# Designing a minibinder against a tail terminator protein

The target is the tail terminator from Tumebacillus permanentifrigoris.

Target sequence: MRLSLDILHITEYVESVGPATAYYYDMMPDDEECVVLIEEPGDPKQSTNTEVRAFQLLVRARESPRARELIWGVYEALRERQSTKVELDGHVLYWIKAVQTPCPLGYDENRRPIFVVNYKCEVSAQPVR

Starting binder sequence: RRAYPDWSPEEQRRGFMTMMRIFEFSVEYDRANGGNPERAQWMLARFRRQYAAFEQEAREAAQ

Structure prediction before any mutation:
């Protein structure tokens, strides 16, 4: 069994550099305001020792100005660090890059706005230690 | 908490409904703006399968 980096640790990293709010992965919670990372299929291996992972980052808030503020906050924080190597749970995150700038996506069942940015990142395929 | 399997069944159900709505929007957005809808379509199909499995387990547990 391969010990790949869990999306949990990428979520914790994003939380550590992004705006203060609730961060989740894999599912949108009932929280009025949150950031959620949803893993998507990545690209084939770039090398034997690394893999390219993909995820969608979603922000939901009560109103559009707040949702926009939050997602642009995450976007700018990660943009400032896109080539910074970070150790996460024994793996290395080599780079993280937005595929596009933040944009509105739509509304949930309760008319709360949702914004999205898609990300790719390259991580070590196995723990480096 | 952060891991949805630890949430109540009702919270999980609402989460599935929201995720399917999100990817329905993503498919429509990509088509309307010249993007590639394949990732969103795959994600939507994935959440639909997971939701169906979730509902089946809940139905059987109620028997």
């Amino acid at each position: 069994m391969r010990l790949s980096l869990d999306i949990l640790h990428i979520t914790e990293y994003v939380e550590s550099v992004g705006p203060a709010t609730a961060y989740y992965y894999d599912m949108m919670p009932d929280d009025e305001e949150c950031v959620v990372l949803i893993e998507e299929p990545g690209d084939p291996k770039q090398s034997t020792n690394t893999e390219v992972r993909a995820f969608q980052l979603l922000v939901r808030a009560r109103e559009s100005p707040r949702a926009r503020e939050l997602i642009w906050g995450v976007y700018e924080a990660l943009r400032e660090r896109q080539s910074t190597k970070v150790e996460l749970d024994g793996h290395v995150l080599y780079w993280i890059k937005a595929v596009q700038t933040p944009c509105p996506l739509g509304y949930d069942e309760n008319r709360r706005p949702i914004f999205v940015v898609n990300y790719k990142c390259e991580v070590s395929a196995q723990p480096v230690r | 908490r952060r891991a949805y399997p630890d949430w109540s069944p009702e919270e999980q159900r609402r989460g599935f409904m929201t995720m399917m709505r999100i990817f329905e929007f993503s498919v429509e957005y990509d088509r309307a703006n010249g993007g590639n809808p394949e990732r969103a379509q795959w994600m939507l199909a994935r959440f639909r399968r997971q939701y169906a499995a979730f509902e089946q387990e809940a139905r059987e547990a109620a028997q």

All structures and outcomes here are computed predictions, and none has been tested in the laboratory.

## The N-terminal loop and the first helix

The first step makes R2K in the binder's N-terminal loop, and incorporating it is predicted to leave affinity about the same. R2 forms a salt bridge with target E15 and lies against target Y25. Lysine, also long and positive, keeps both interactions and adds a backbone hydrogen bond to Y25, with no evident benefit. The template, meaning the best design so far, remains the starting sequence.

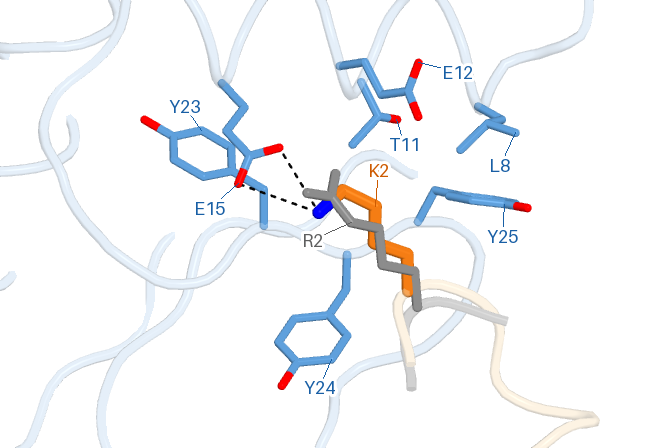
R2K near target E15 and Y25, with the old side chain in gray, the new one in orange and target residues in blue. In every panel, a dashed line is a polar contact in that particular model; the text goes by what most predictions agree on, which may be fewer bonds.

After E11D and G15V, both in the first helix, predicted binding deteriorates sharply. Binder E11 sits near the like charge of target D30, while G15 only grazes target M27 and M28. The variant cannot be placed reliably on the target. Valine may crowd a spot that suits glycine, and aspartate keeps the negative charge, but their effects cannot be separated. Neither is kept.

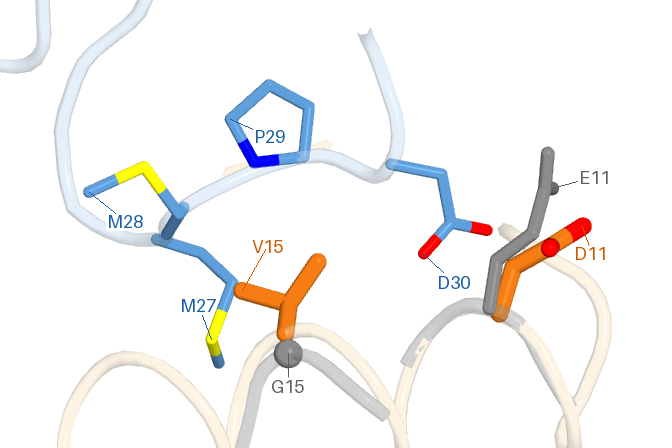
G15V and E11D beside target M27, M28, P29 and D30, with the variant overlaid on the earlier pose.

## The second helix and the acidic edge

R39H with M43H, both in the second helix, presumably leaves the binder on par with the template. R39 hardly reaches target E40, and M43 rests against it. Each histidine both packs against E40 and hydrogen-bonds to it. The new bonds may merely replace bonds to water, which would explain why they bring no gain. The template stands.

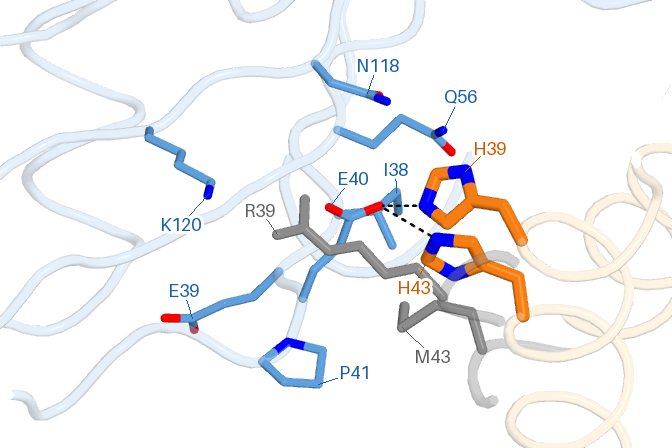
M43H and R39H near target I38, E39, E40 and P41.

## Around the hydrophobic core

With F16S and I22L installed in the first helix, the design is expected to be a far inferior binder. F16 covers target M27, and I22 nestles among target L58, L105 and I114. No dependable pose emerges for the variant. Serine removes a large nonpolar surface and leucine reshapes a closely fitted one, so either could contribute. Both are discarded.

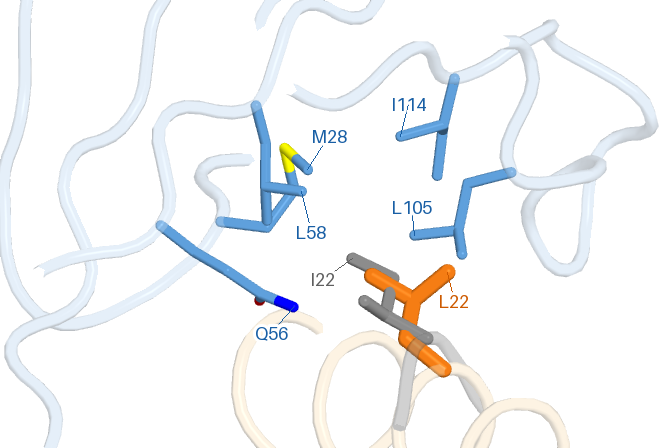
I22L among target M28, Q56, L58, L105 and I114.

Predicted binding after W7V, in the N-terminal loop, is much weaker. The broad ring system of W7 spans target Y24, M27, M28 and P29, and with valine the model finds no convincing complex. Valine is also hydrophobic, so the likely requirement is size and flatness. As this substitution comes alone, it marks W7 as an anchor, and tryptophan stays.

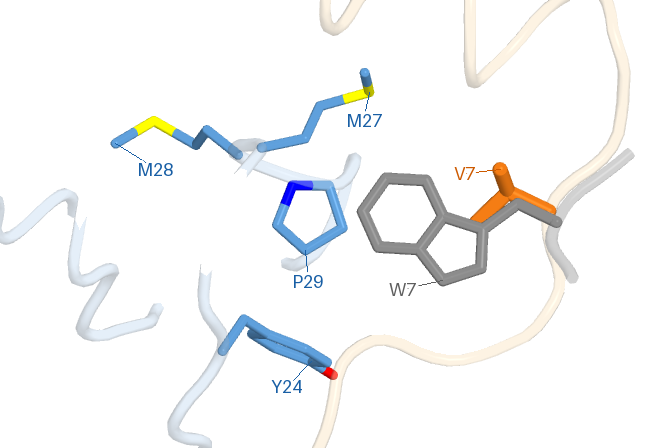
W7V beside target Y24, M27, M28 and P29.

If F47K is made in the second helix, binding is likely to be comparable. F47 packs against target I38, whereas lysine turns to target D26, forming a salt bridge and a hydrogen bond to its backbone. Binder R14 also stops packing on target D30, and binder F23 leaves target Q56. Polar gains seem to balance lost packing, and the template keeps F47.

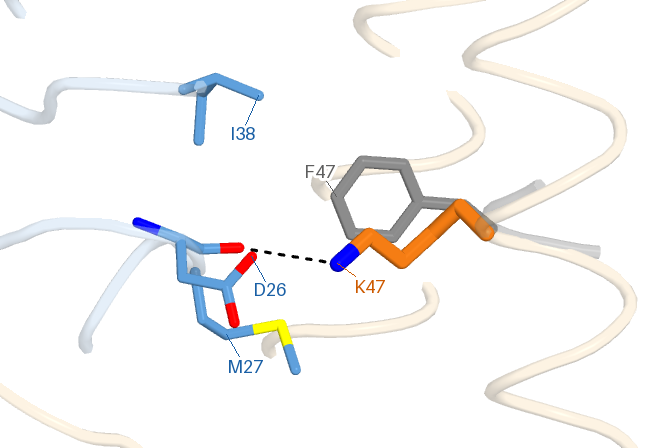
F47K near target D26, M27 and I38.

## The rim near target D108 and E109

Incorporating R21L in the first helix and R39K in the second is predicted to boost affinity. R21 lies along target D108 and E109 without forming a salt bridge, and leucine retains the D108 contact. K39 engages more closely than R39, packing on target E40 and P41 and hydrogen-bonding to the P41 backbone, although binder R14 loses its packing on target D30. Either substitution could supply the gain, and both enter the template.

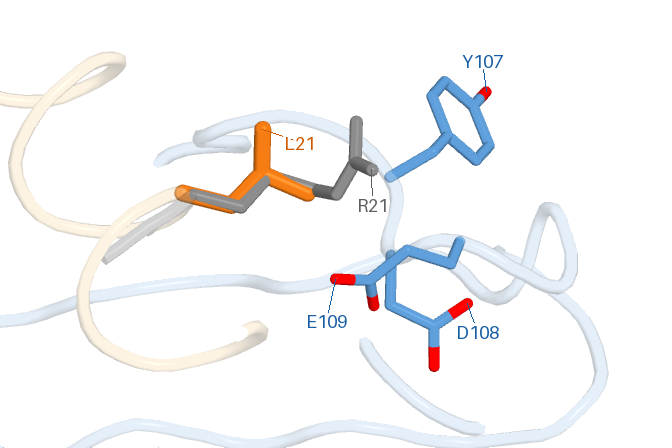
R21L beside target Y107, D108 and E109.

After L21I, modelled binding deteriorates. The side chain's contact moves from target D108 to E109. Isoleucine matches leucine in size but branches nearer the backbone, which suits a helix less well and changes its reach. Shape therefore seems to matter here beyond hydrophobicity, and L21 is retained.

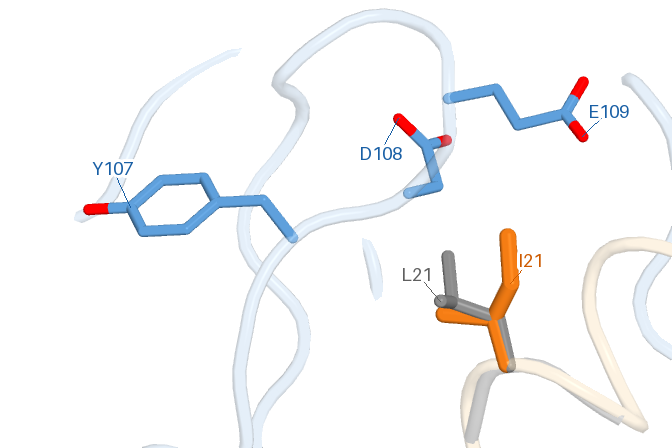
L21I next to target Y107, D108 and E109.

## The N-terminal loop and its neighbors

R2Y with K39E presumably makes the binder far inferior to the template. In the template, R2 pairs with target E15, hydrogen-bonds to the backbone of target Y23 and rests on Y25, while binder K39 meets target E40 and P41. The variant has no trustworthy pose. Tyrosine cannot form the salt bridge, and glutamate would bring a negative charge toward E40, so both are suspect and both are dropped.

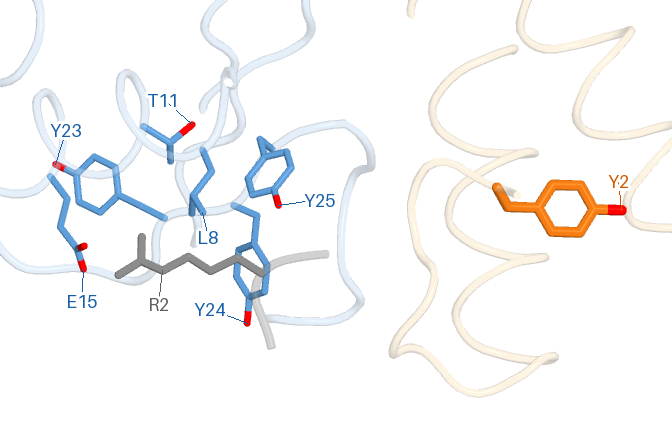
R2Y near target E15, Y23 and Y25, with the variant overlaid on the earlier pose.

With R2L and F16M installed, the design is expected to prove a much poorer binder. Again the complex cannot be modelled with confidence. Leucine lacks the charge that R2 offers target E15, and methionine replaces the ring lying on target M27 with a flexible chain. This step alone cannot apportion the loss, and the template is unchanged.

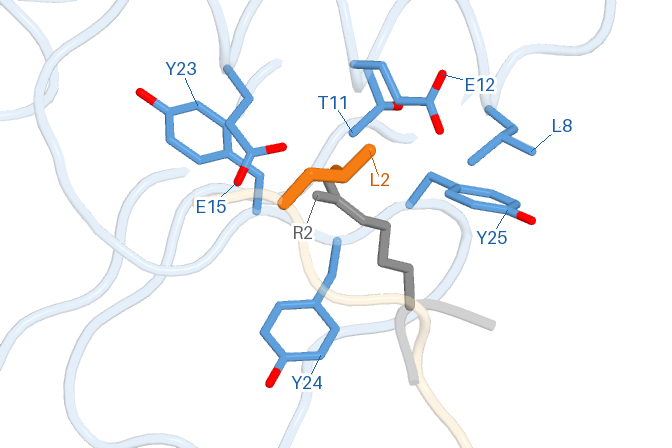
R2L near target E15, Y23 and Y25, with the variant superimposed on the earlier pose.

Predicted binding after M19V and L21Y, both in the first helix, is far weaker. M19 reaches target M27, M28 and I38, and L21 touches target D108. With no reliable pose to inspect, we can only infer that valine may be too short to fill the space or tyrosine too bulky for the rim. Neither is carried forward.

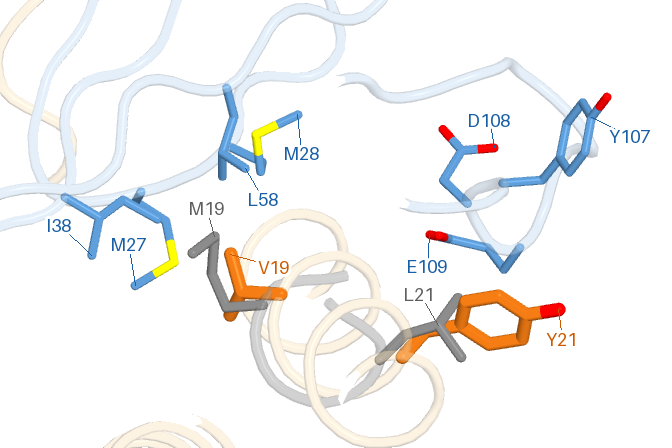
M19V and L21Y with target M27, M28, I38, L58, D108 and E109.

If R2Y and K39L are made, binding is likely to be much poorer. The variant again lacks a credible pose. Leucine brings no negative charge toward target E40, so repulsion there cannot explain both tyrosine-bearing variants. Suspicion falls on their shared R2Y, though each also gives up K39. Both substitutions are rejected.

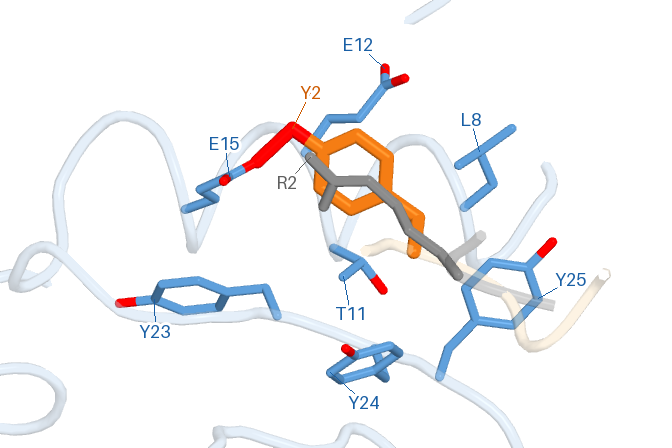
R2Y among target L8, T11, E12, E15, Y23, Y24 and Y25.

## The target loop around D26 and M27

Incorporating Y4K in the N-terminal loop is predicted to reduce affinity. Y4 packs against target D26 and M27, while lysine keeps only M27 and forms no salt bridge with the aspartate. A flat ring probably covers this surface better than a flexible charged chain does. Y4 stays.

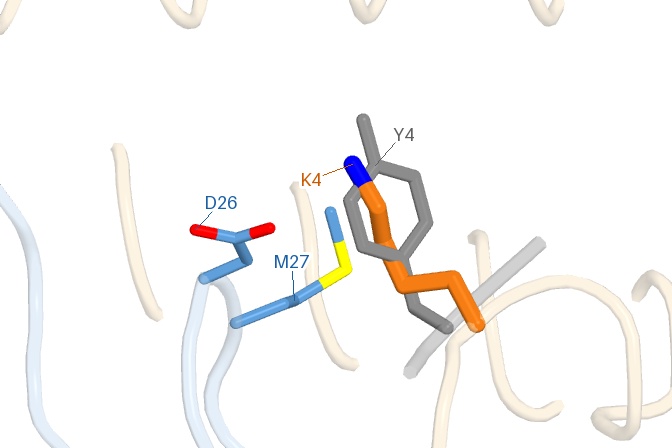
Y4K beside target D26 and M27.

After F16M on its own, modelled binding remains comparable. Methionine takes over the packing against target M27, binder F47 gains a contact with M27, and binder Y4 loses its contact with target D26. A sizeable nonpolar side chain seems sufficient at position 16, which points to R2L as the likelier cause of the earlier loss with R2L and F16M. The template keeps F16.

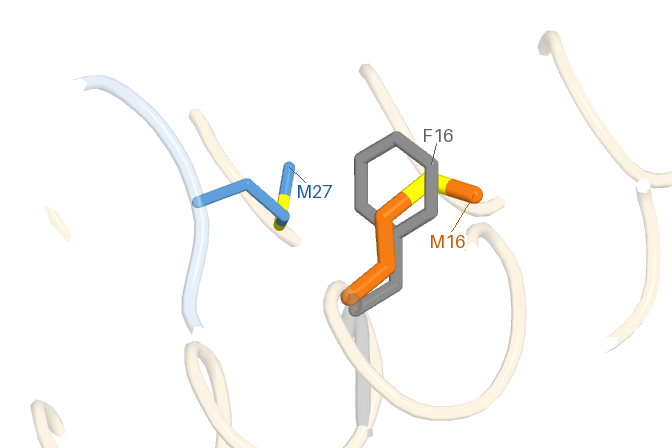
F16M against target M27.

R2F with Y4F presumably leaves the binder far inferior to the template. No pose is predicted with confidence. Phenylalanine at position 2 cannot pair with target E15, and at position 4 it keeps the ring that lay on target D26 and M27 but loses the hydroxyl. The result fits the other uncharged replacements of R2, although Y4F may contribute. Neither is adopted.

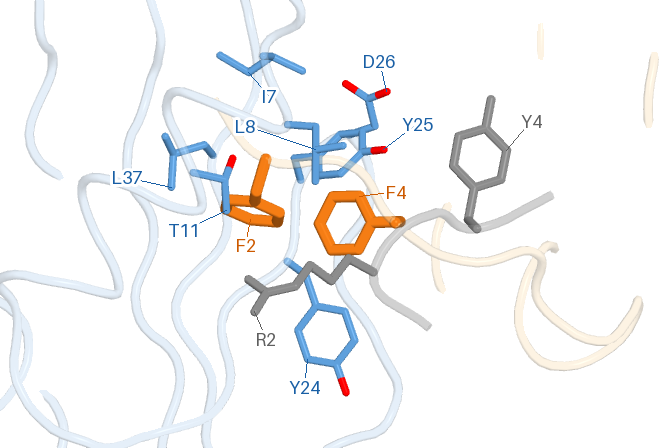
R2F and Y4F near target L8, T11, Y24, Y25 and D26, with the variant overlaid on the earlier pose.

## The first helix against the target's strands

With F16I and I22L installed, the design is expected to be an inferior binder. I16 still touches target M27, as binder F47 now does too, but L22 loses target L58 while keeping L105 and I114. Binder R2 also lets go of target E15 and Y25, and binder Y4 of target D26. Leucine may fit the pocket less fully, though it is never tested alone. The template stands.

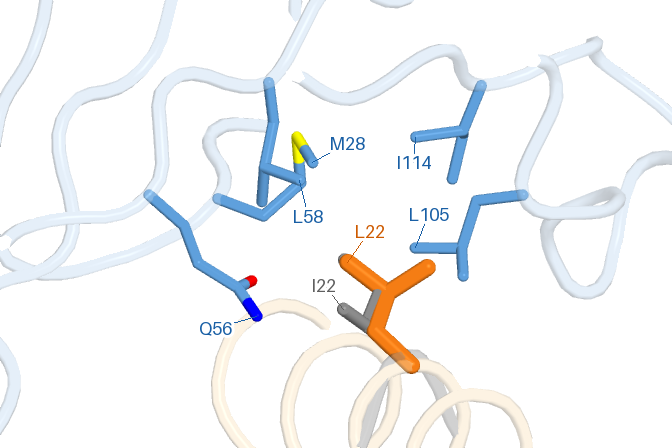
I22L near target L58, L105 and I114.

Predicted binding after S26R in the first helix and F47L in the second is weaker. S26 only brushes target Q56 and L105, whereas arginine hydrogen-bonds to Q56 and forms a salt bridge with target E40. Binder K39 also pairs with E40, and binder I22 gains target M28. However, L47 has no stable hold on the target, and binder F23 loses Q56. Lost packing may outweigh the new polar bonds, and the pair is set aside.

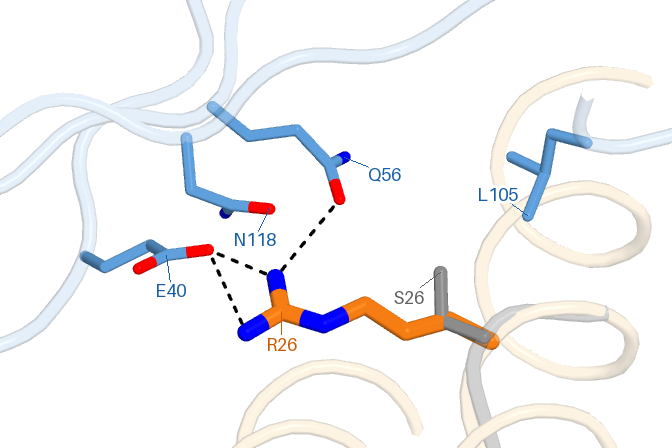
S26R near target E40, Q56, L105 and N118.

If S26Q is made, binding is likely to be better. Glutamine reaches further than serine, hydrogen-bonding to target Q56 and packing against target L105. Meanwhile binder K39 trades its hydrogen bond with the target P41 backbone for a salt bridge with E40. An amide on a nonpolar stalk seems well matched to this partly polar, partly greasy site. Q26 joins the template.

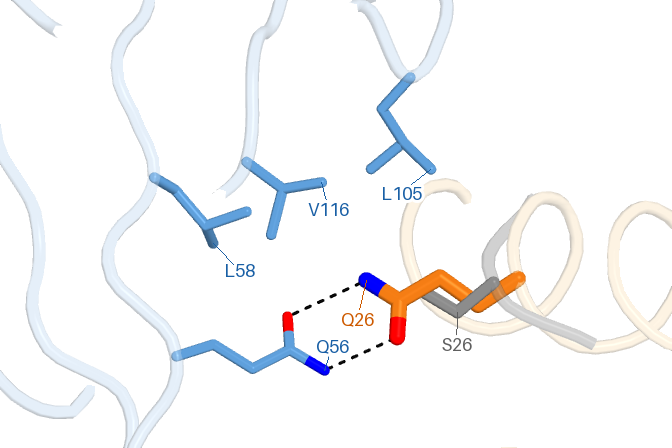
S26Q beside target Q56, L58, L105 and V116.

Incorporating F25M in the first helix and K39N in the second is predicted to raise affinity. F25 lies across target L105, G106 and Y107, and methionine keeps L105 and G106. N39 replaces lysine's packing and salt bridge at target E40 with a hydrogen bond. These contacts do not explain the gain, and neither substitution can be credited separately. Both are kept.

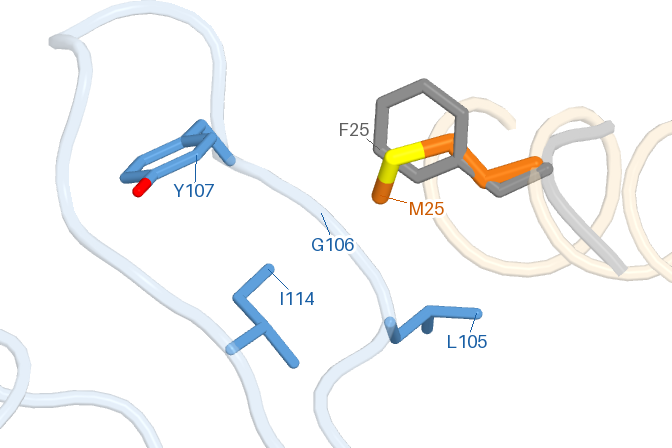
F25M next to target L105, G106, Y107 and I114.

## What the target asks of a binder

The best design carries R21L, F25M, S26Q and R39N. It has a confidently modelled interface and is predicted to bind far better than the starting design.

Final binder sequence: RRAYPDWSPEEQRRGFMTMMLIFEMQVEYDRANGGNPENAQWMLARFRRQYAAFEQEAREAAQ

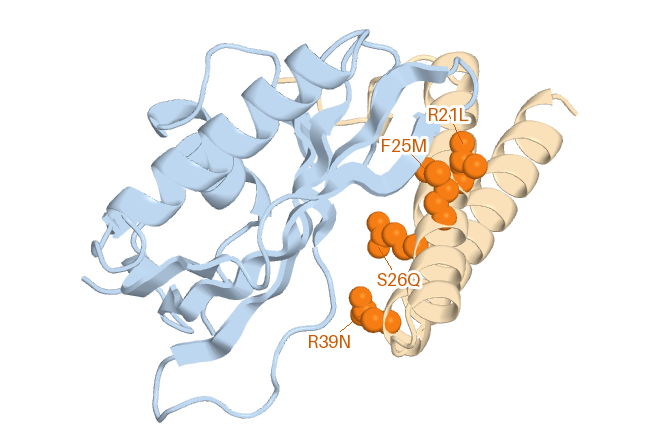
The final complex, with the target in pale blue, the binder in pale orange and the side chains that differ from the start as orange spheres.

The predictions favor broad nonpolar cover over the target loop around M27 and M28. Binder W7 is the clearest anchor, supported by an aromatic Y4, a long M19 and phenylalanine or methionine at position 16. On the neighboring strands, binder I22 fills the patch formed by target L58, L105 and I114, binder M25 lies on L105 and G106, and binder F23 and F47 cover target I38.

Around this core, the predictions favor glutamine at binder position 26 to meet target Q56 and L105, leucine over isoleucine at position 21, and a hydrogen-bond donor at position 39, which need not be charged, facing target E40. They also favor a positive side chain near target E15. Arginine or lysine at position 2 provides it earlier on, and R1 makes that salt bridge in the final model.

The predictions argue against shrinking W7 or putting lysine in place of Y4. Uncharged residues at position 2 and substitutions at G15, M19 or I22 also look risky, although that evidence comes only from paired substitutions. Extra hydrogen bonds and salt bridges do not by themselves ensure better predicted binding, especially when packing is given up to make them.